# Shaping a minibinder against a DUF5615 protein

The target is a DUF5615 domain-containing protein, possibly represented here by a single domain. Its binding site combines an exposed, arginine-rich strand with neighbouring loops and helices.

Target sequence: MKFKLDENIGQRGINQLKQAGYDVSTVLEQGLTSASDPTVIKVCQAEDRCLVTLDLDFSNPLQYVPSEYKGIAVLRLPNRATIDDLTDAIQTLIGGLQRENIIGNLWIIQRGRIRIYQQNDR

Starting minibinder, 71 residues: QSREEDLAILREFREKGISIIHTIIDFDTGKVTEYVLDSDETAEQMYALNQLLMNDAPDEEIDALQDKINQ

Computed backbone of the complex, before any changes:
């Protein structure tokens, strides 16, 4: 499973996903920190990567229709979040990946909880 | 994106036979809850919930709305 992490996810989160066996790329290392949200998500799609982001603007499944992308994971952290809050959210994401397919879906990850928006095409 | 635009998109999806499934997995309790967004009412409920999520509303407010939707 391949991910692209936004610039607000620090090295601890990057290492946590890598240690779980995932292929991780970052917005920061690609010089995309000033890129628009539509540009970032298009790069993720072109690279077959799930976006992992703290940006709650990605939380609308009718603006970023999940079936068009290779997964969107929005980490919804509490106010004044700690590094433990981040690592707990990423651990919840990893737990979800053991049971559900994120490709074509939007996941909103809150401590111990995942909200999944899935589009069925029948 | 406005409420009206969201509702129009969901209505178009329903006309095409496309559904949005909203699933909640709670790892602390093991509870799994699932909703199908297939009506104007469920579309309005999803819009209200997403506005709270996008605006970083307190967890208590999100939980209260979710409880109301679950009725």
């Amino acid at each position: 499973m391949k991910f692209k992490l936004d610039e607000n996810i620090g090295q601890r989160g990057i290492n946590q996903l890598k240690q779980a066996g995932y292929d991780v790329s970052t917005v920061l290392e690609q010089g995309l920190t000033s890129a628009s949200d539509p540009t970032v998500i298009k790069v993720c799609q072109a690279e077959d990567r799930c976006l992992v982001t703290l940006d709650l603007d990605f939380s609308n499944p009718l603006q970023y229709v999940p079936s068009e992308y290779k997964g969107i994971a929005v980490l919804r952290l509490p106010n004044r979040a700690t590094i433990d809050d981040l690592t707990d959210a990423i651990q919840t994401l990893i737990g979800g990946l053991q049971r559900e397919n994120i490709i074509g879906n939007l996941w909103i990850i809150q401590r111990g909880r995942i909200r999944i928006y899935q589009q069925n095409d029948r | 994106q406005s409420r009206e635009e969201d509702l129009a998109i969901l209505r178009e999806f329903r006309e095409k036979g496309i559904s949005i499934i909203h699933t909640i997995i709670d790892f602390d309790t093991g509870k799994v809850t699932e909703y199908v967004l297939d009506s104007d009412e469920t579309a309005e409920q999803m819009y209200a919930l997403n506005q709270l999520l996008m605006n970083d509303a307190p967890d208590e407010e999100i939980d209260a709305l979710q409880d109301k939707i679950n009725q």

Every structure and binding effect described here is predicted by computation, not measured.

The binder's first strand pairs, backbone to backbone, with the target strand from Ile114 to Asn120. Its first helix rests against target Leu62, while its later helices and their connecting loop meet target Tyr117 and several arginines. Each trial mutates the template, meaning the best design so far, and is compared with it.

## The paired strands and their surroundings

What does I25L/I62V do, with one mutation in the binder's strand and one in its third helix?

Result: The pair is predicted to diminish binding. Leu25 keeps the backbone hydrogen bond to target Ile114 but trades contact with Glu100 for Ile116. Position 62 only grazes the target before and after, and neither mutation can be blamed alone.

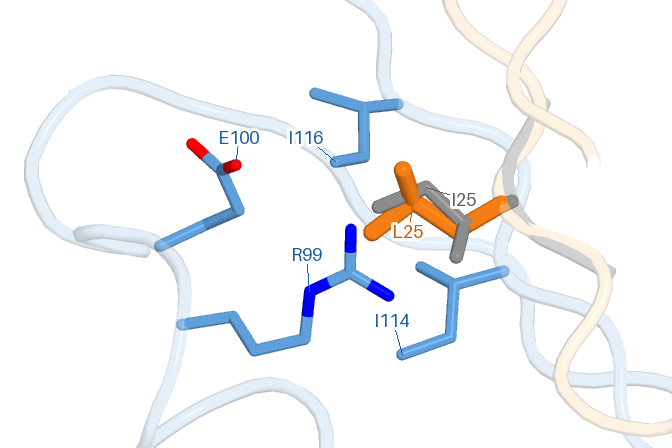
I25L near target Glu100, Ile114 and Ile116, with the old side chain gray, the new one orange and target residues blue. Each close-up shows one of several predicted models, with close polar atoms joined by dashes; some don't hold up in repeat predictions, and the text doesn't count them.

How does H22L fare, in the middle of the same strand?

Result: It scores below the template. Binder His22 lies against target Tyr117, and leucine keeps that contact while adding Arg115. The contacts do not explain the decline, though histidine's compact, polar ring may suit this spot.

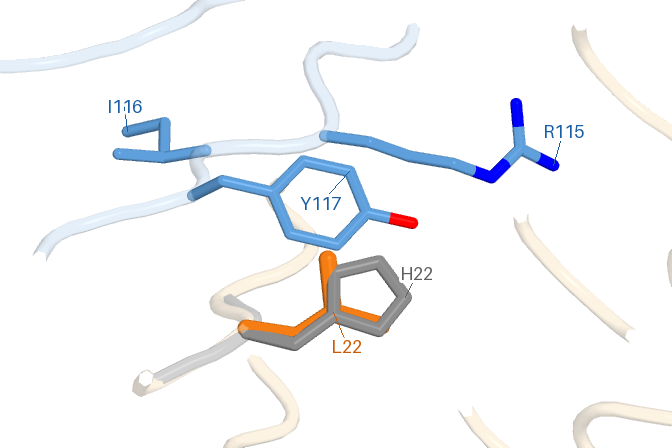
H22L beside target Arg115, Ile116 and Tyr117.

What happens when N50Y puts an aromatic ring on the second helix?

Result: A weaker binder is expected. Binder Asn50 hydrogen-bonds to target Tyr117, whereas tyrosine leans on target Ser59 and Asn60. The new packing probably fails to repay the lost bond.

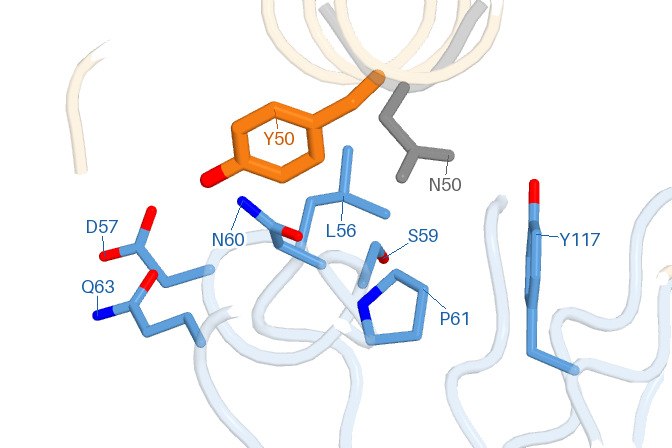
N50Y among target Ser59, Asn60, Pro61 and Tyr117.

And I24E, which sets a negative charge beside two target arginines?

Result: The mutation is predicted to diminish binding. Binder Ile24 nestles against target Arg113 and Arg115; glutamate forms a salt bridge with Arg113 but gives up that packing. Arginine has a hydrocarbon stem as well as a charged tip, and covering the stems may matter more here.

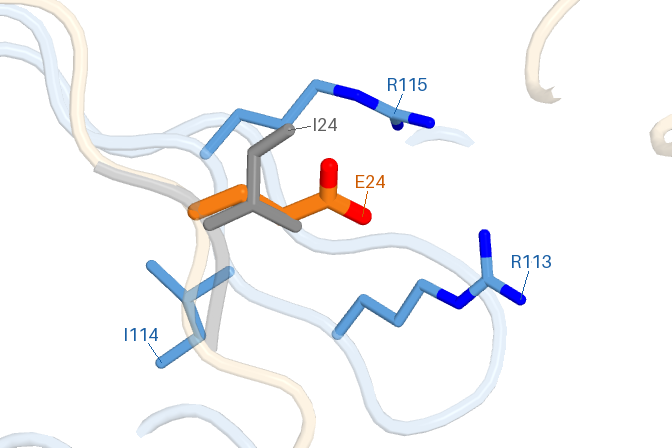
I24E facing target Arg113 and Arg115.

## The second helix and the loop beyond it

What follows when D56L removes a charge from the binder's loop?

Result: It is predicted to boost binding, and Leu56 joins the template. Aspartate touches target Leu56 and forms a salt bridge with Arg76. Leucine packs against both, while binder Leu53 gains packing and a backbone hydrogen bond with Arg76. Nonpolar contact may be worth more than a salt bridge that competes with water.

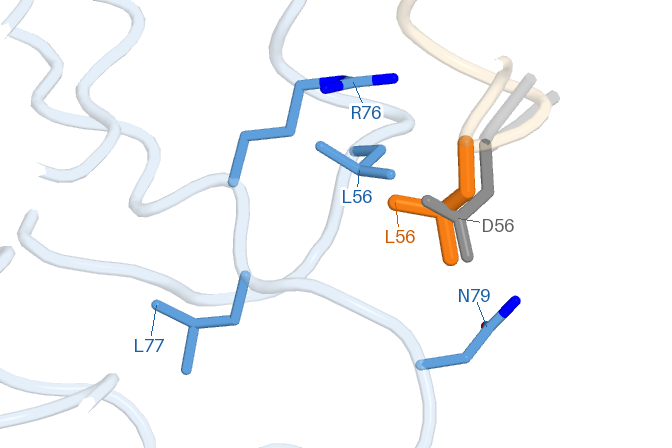
D56L near target Leu56 and Arg76.

How does the second helix respond to L49K?

Result: The design scores far below the template. Binder Leu49 only brushes target Arg115 and Tyr117, and lysine makes no lasting contact. The binder shifts, and its Met46 leaves target Leu62 and Tyr117. Leucine may help seat the helix, or the arginines may repel the added positive charge.

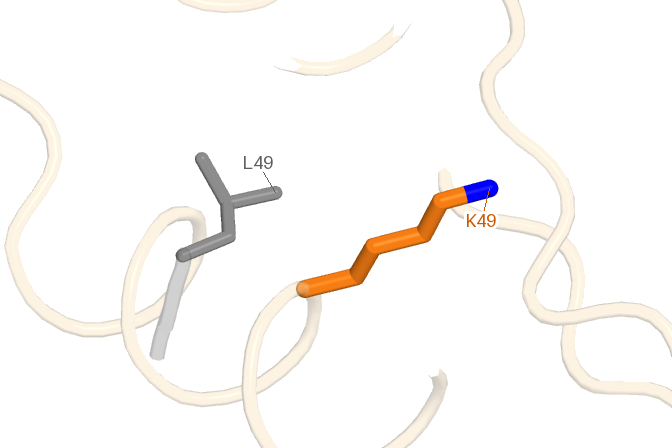
L49K, with the old binder laid onto the new pose.

What about L53M, a more flexible side chain one turn along?

Result: Predicted binding is essentially unchanged, so the template keeps leucine. Methionine preserves the backbone hydrogen bond to target Arg76 and reaches Ile108, but surrenders packing against Arg76 and Arg115. Gains and losses appear to cancel.

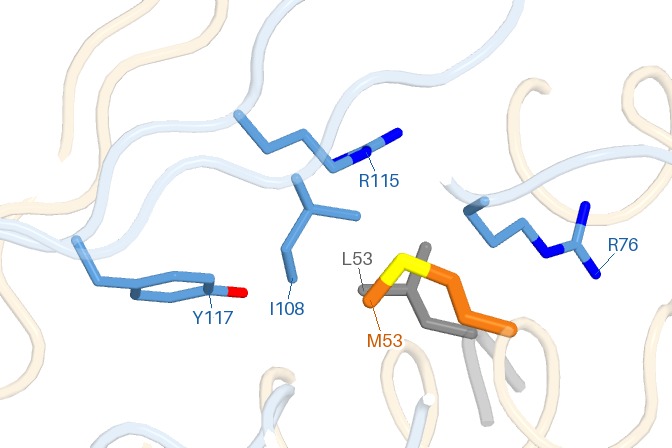
L53M among target Arg76, Ile108 and Arg115.

## The binder's strand and outlying loops

What does Q1L/T23F do, altering the binder's first residue and its strand together?

Result: A far weaker binder is expected, and it cannot be placed reliably on the target. In the template, Gln1 hydrogen-bonds to the backbone of target Leu62 and touches Gln63, while Thr23 pairs with Ile116. Both become hydrophobic at once, so this trial cannot separate their effects.

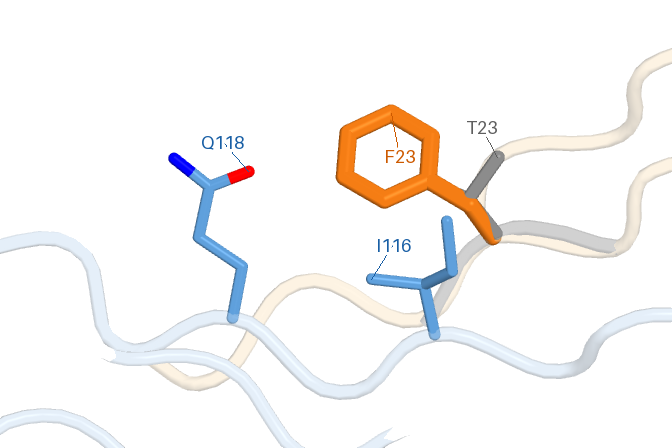
T23F beside target Ile116 and Gln118.

How does I25W/D26Q fare at the end of the strand?

Result: It scores below the template. Trp25 spreads over target Gly96, Arg99, Glu100, Ile114 and Ile116, but Gln26 merely touches Arg113 where aspartate makes a salt bridge. Binder Phe27 also loses target Arg99, and binder Asp59 its salt bridge to Arg76. These losses may outweigh the wider coverage.

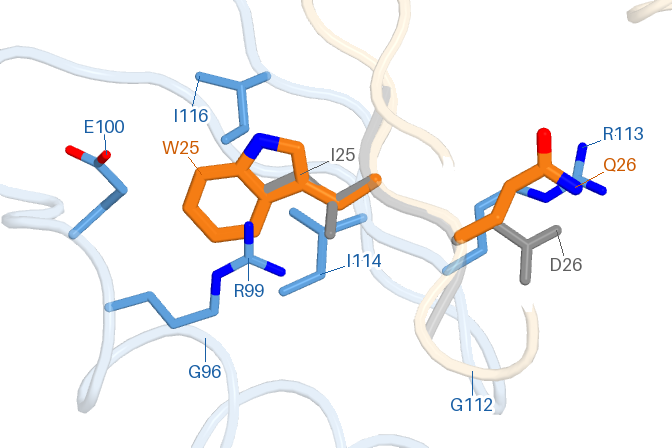
I25W/D26Q with target Arg99, Glu100, Arg113 and Ile114.

What if position 23 changes alone, as T23Y?

Result: This is predicted to diminish binding greatly. Tyrosine retains the backbone pairing with target Ile116, packs against it and hydrogen-bonds to Glu100, while binder Asp59 loses its salt bridge to target Arg76. The local contacts do not explain so large a fall, but together with the T23F trial it suggests that bulky rings fit poorly here.

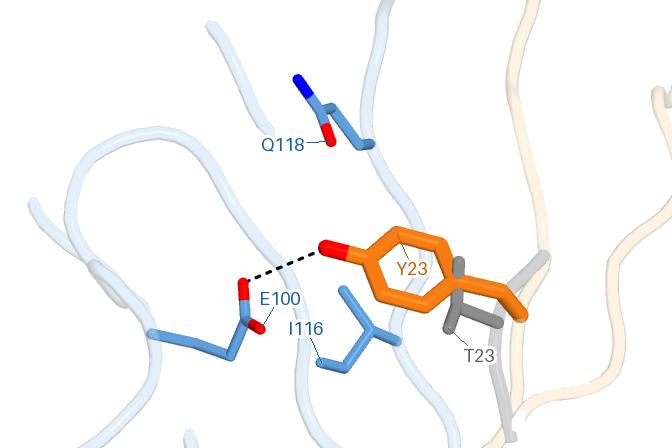
T23Y near target Glu100, Ile116 and Gln118.

Where does I20A/E41M lead, trimming a strand residue and removing a loop charge?

Result: The pair scores above the template, and both mutations are carried forward. Ala20 still touches target Tyr117, and binder Phe13 now reaches Gln119, perhaps because alanine leaves more room. Binder Leu53 gains a backbone hydrogen bond to target Arg115, although Met46 loses packing. Position 41 has no lasting target contact in either form, but its contribution cannot be excluded.

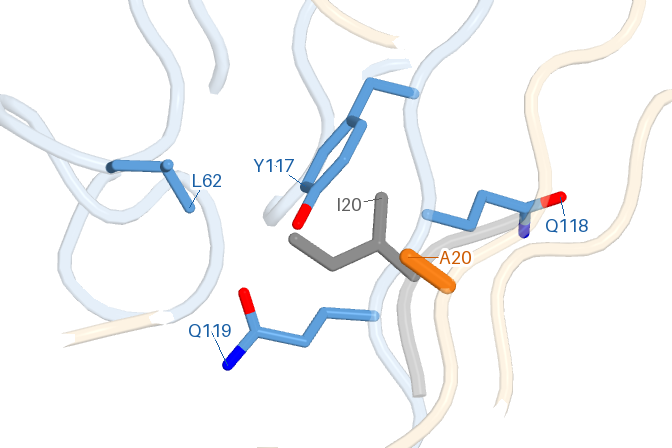
I20A among target Leu62, Tyr117 and Gln119.

## The helices and the strand beside them

What comes of L10V/A57L, in the first helix and the loop after the second?

Result: Binding is predicted to diminish sharply, with no dependable arrangement of the complex. In the template, Leu10 contacts target Leu62 and Ala57 makes a backbone hydrogen bond with Arg115. Shortening the former or enlarging the latter could unsettle the fit.

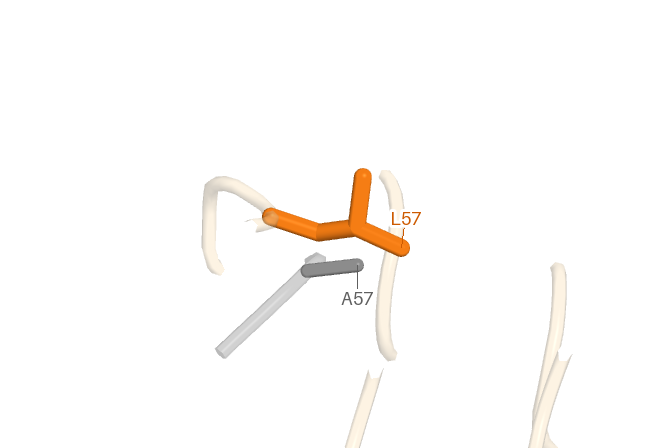
A57L in the binder's loop.

How does L53F compare, placing a ring on the second helix?

Result: It is expected to be a far stronger binder and becomes the template. Leu53 at this stage offers a backbone hydrogen bond to target Arg115; phenylalanine instead packs against Ile108, Arg115, Ile116 and Tyr117. Binder Ile24 also regains target Arg113. Methionine reaches Ile108 without benefit on an earlier template, so the broad, rigid ring probably matters more than reach alone.

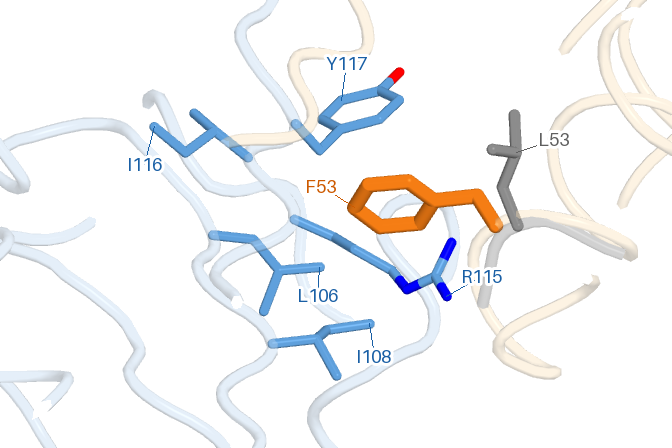
L53F with target Ile108, Arg115, Ile116 and Tyr117.

What happens when D6I/D26W exchanges two acids for hydrophobic residues?

Result: The design scores far below the template, and its placement becomes uncertain. Binder Asp6 ordinarily touches target Leu62, and Asp26 forms the salt bridge with Arg113. Losing that bridge is a plausible cause, consistent with the D26Q trial, but neither trial isolates it.

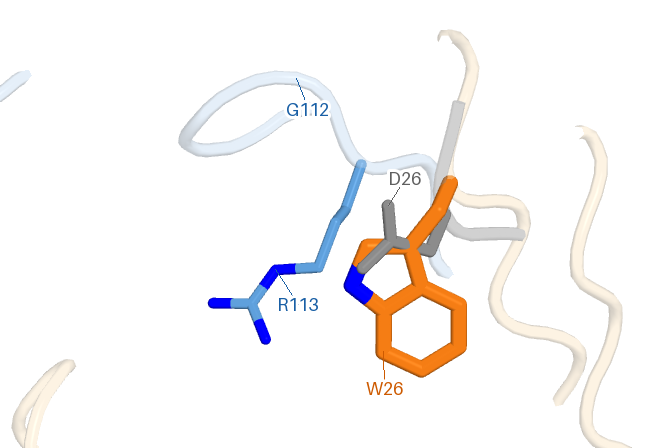
D26W beside target Gly112 and Arg113.

What does H22Y do, swapping one ring for another in the strand?

Result: A much weaker binder is expected. Tyrosine lies against target Tyr117 just as histidine does, and binder Met54 loses target Pro61. The contacts explain little, but with leucine also disfavoured, histidine's particular size and polarity seem to matter.

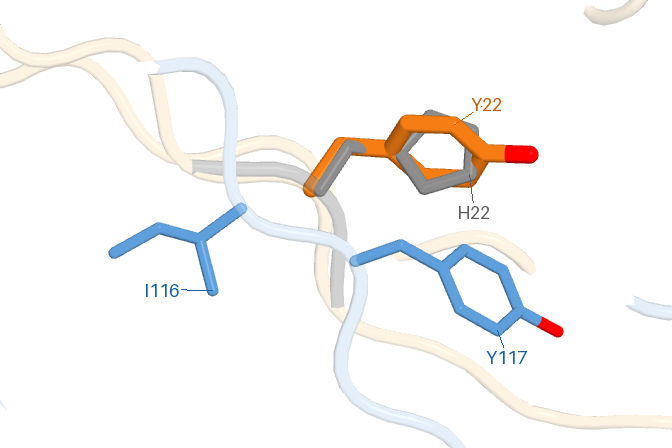
H22Y next to target Ile116 and Tyr117.

And L10F, which enlarges a side chain on the first helix?

Result: It scores below the template. Phe10 keeps leucine's contact with target Leu62, but binder Phe13 loses its own, and Met54 leaves target Ser59. The neighbouring rings may compete for the same small surface.

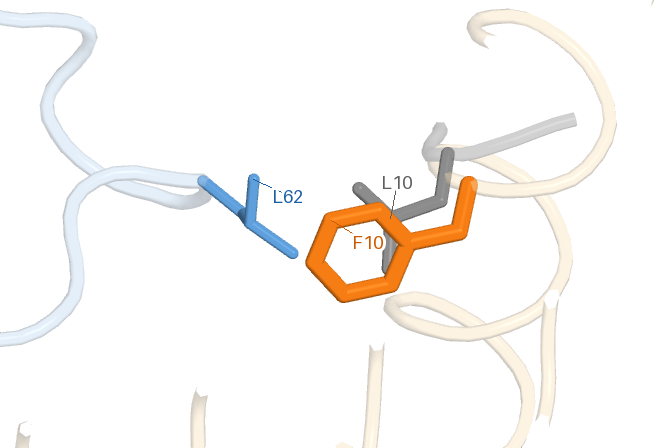
L10F against target Leu62.

How does K16D/I24W fare, reversing a first-helix charge and enlarging a strand residue?

Result: The pair is predicted to diminish binding severely. Binder Lys16 skims target Arg122, while aspartate holds no contact. Trp24 leaves target Arg113 and lies against Ile108, Arg115 and Tyr117. The binder shifts, pulling its Gln1, Ile9 and Phe13 off target Leu62. Tryptophan may intrude on the patch used by Phe53, though the charge reversal could also contribute.

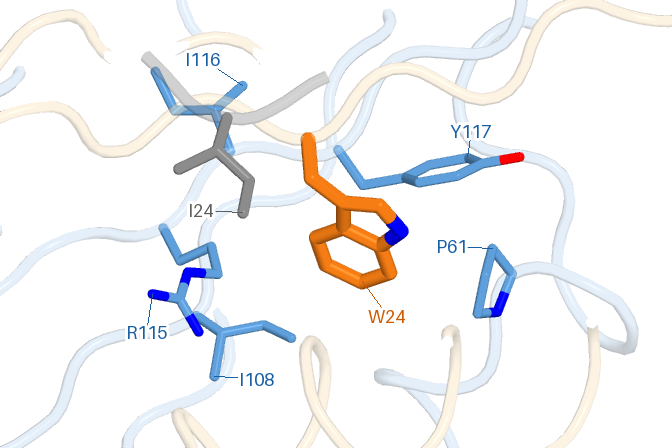
I24W near target Ile108, Arg115 and Tyr117, with the old binder laid onto the new pose.

## The whole interface

The best design carries I20A/E41M/L53F/D56L. It scores far above the starting design, and its interface is predicted with confidence.

Final sequence: QSREEDLAILREFREKGISAIHTIIDFDTGKVTEYVLDSDMTAEQMYALNQLFMNLAPDEEIDALQDKINQ

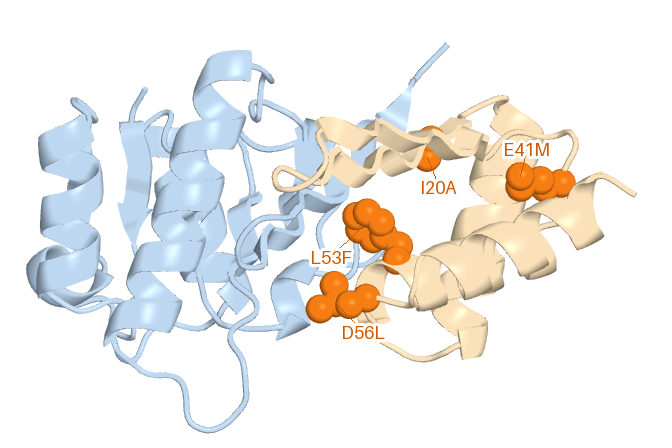
The final complex, with the target pale blue, the binder pale orange and side chains that differ from the start as orange spheres.

The predictions favour a binder whose strand pairs with the target's through the backbones of positions 19, 21, 23 and 25, followed by Phe27 against the target helix. Along that strand they favour histidine at 22, compact threonine at 23, isoleucine at 24 and probably 25, and apparently an acid at 26 for target Arg113. Alanine suffices at 20.

Beside the strand, the clearest preferences are phenylalanine at binder position 53, covering target Ile108, Arg115 and Tyr117, and leucine at 56 against target Arg76. Binder Leu49 and Asn50 are worth retaining, as is the cluster of Ile9, Leu10 and Phe13 around target Leu62.

The predictions disfavour larger rings at binder positions 10, 22, 23 and 50, lysine at 49, and acids at 24 or 56. Several of this target's arginines seem to welcome nonpolar packing, so a nearby positive charge is not reason enough to add a negative one.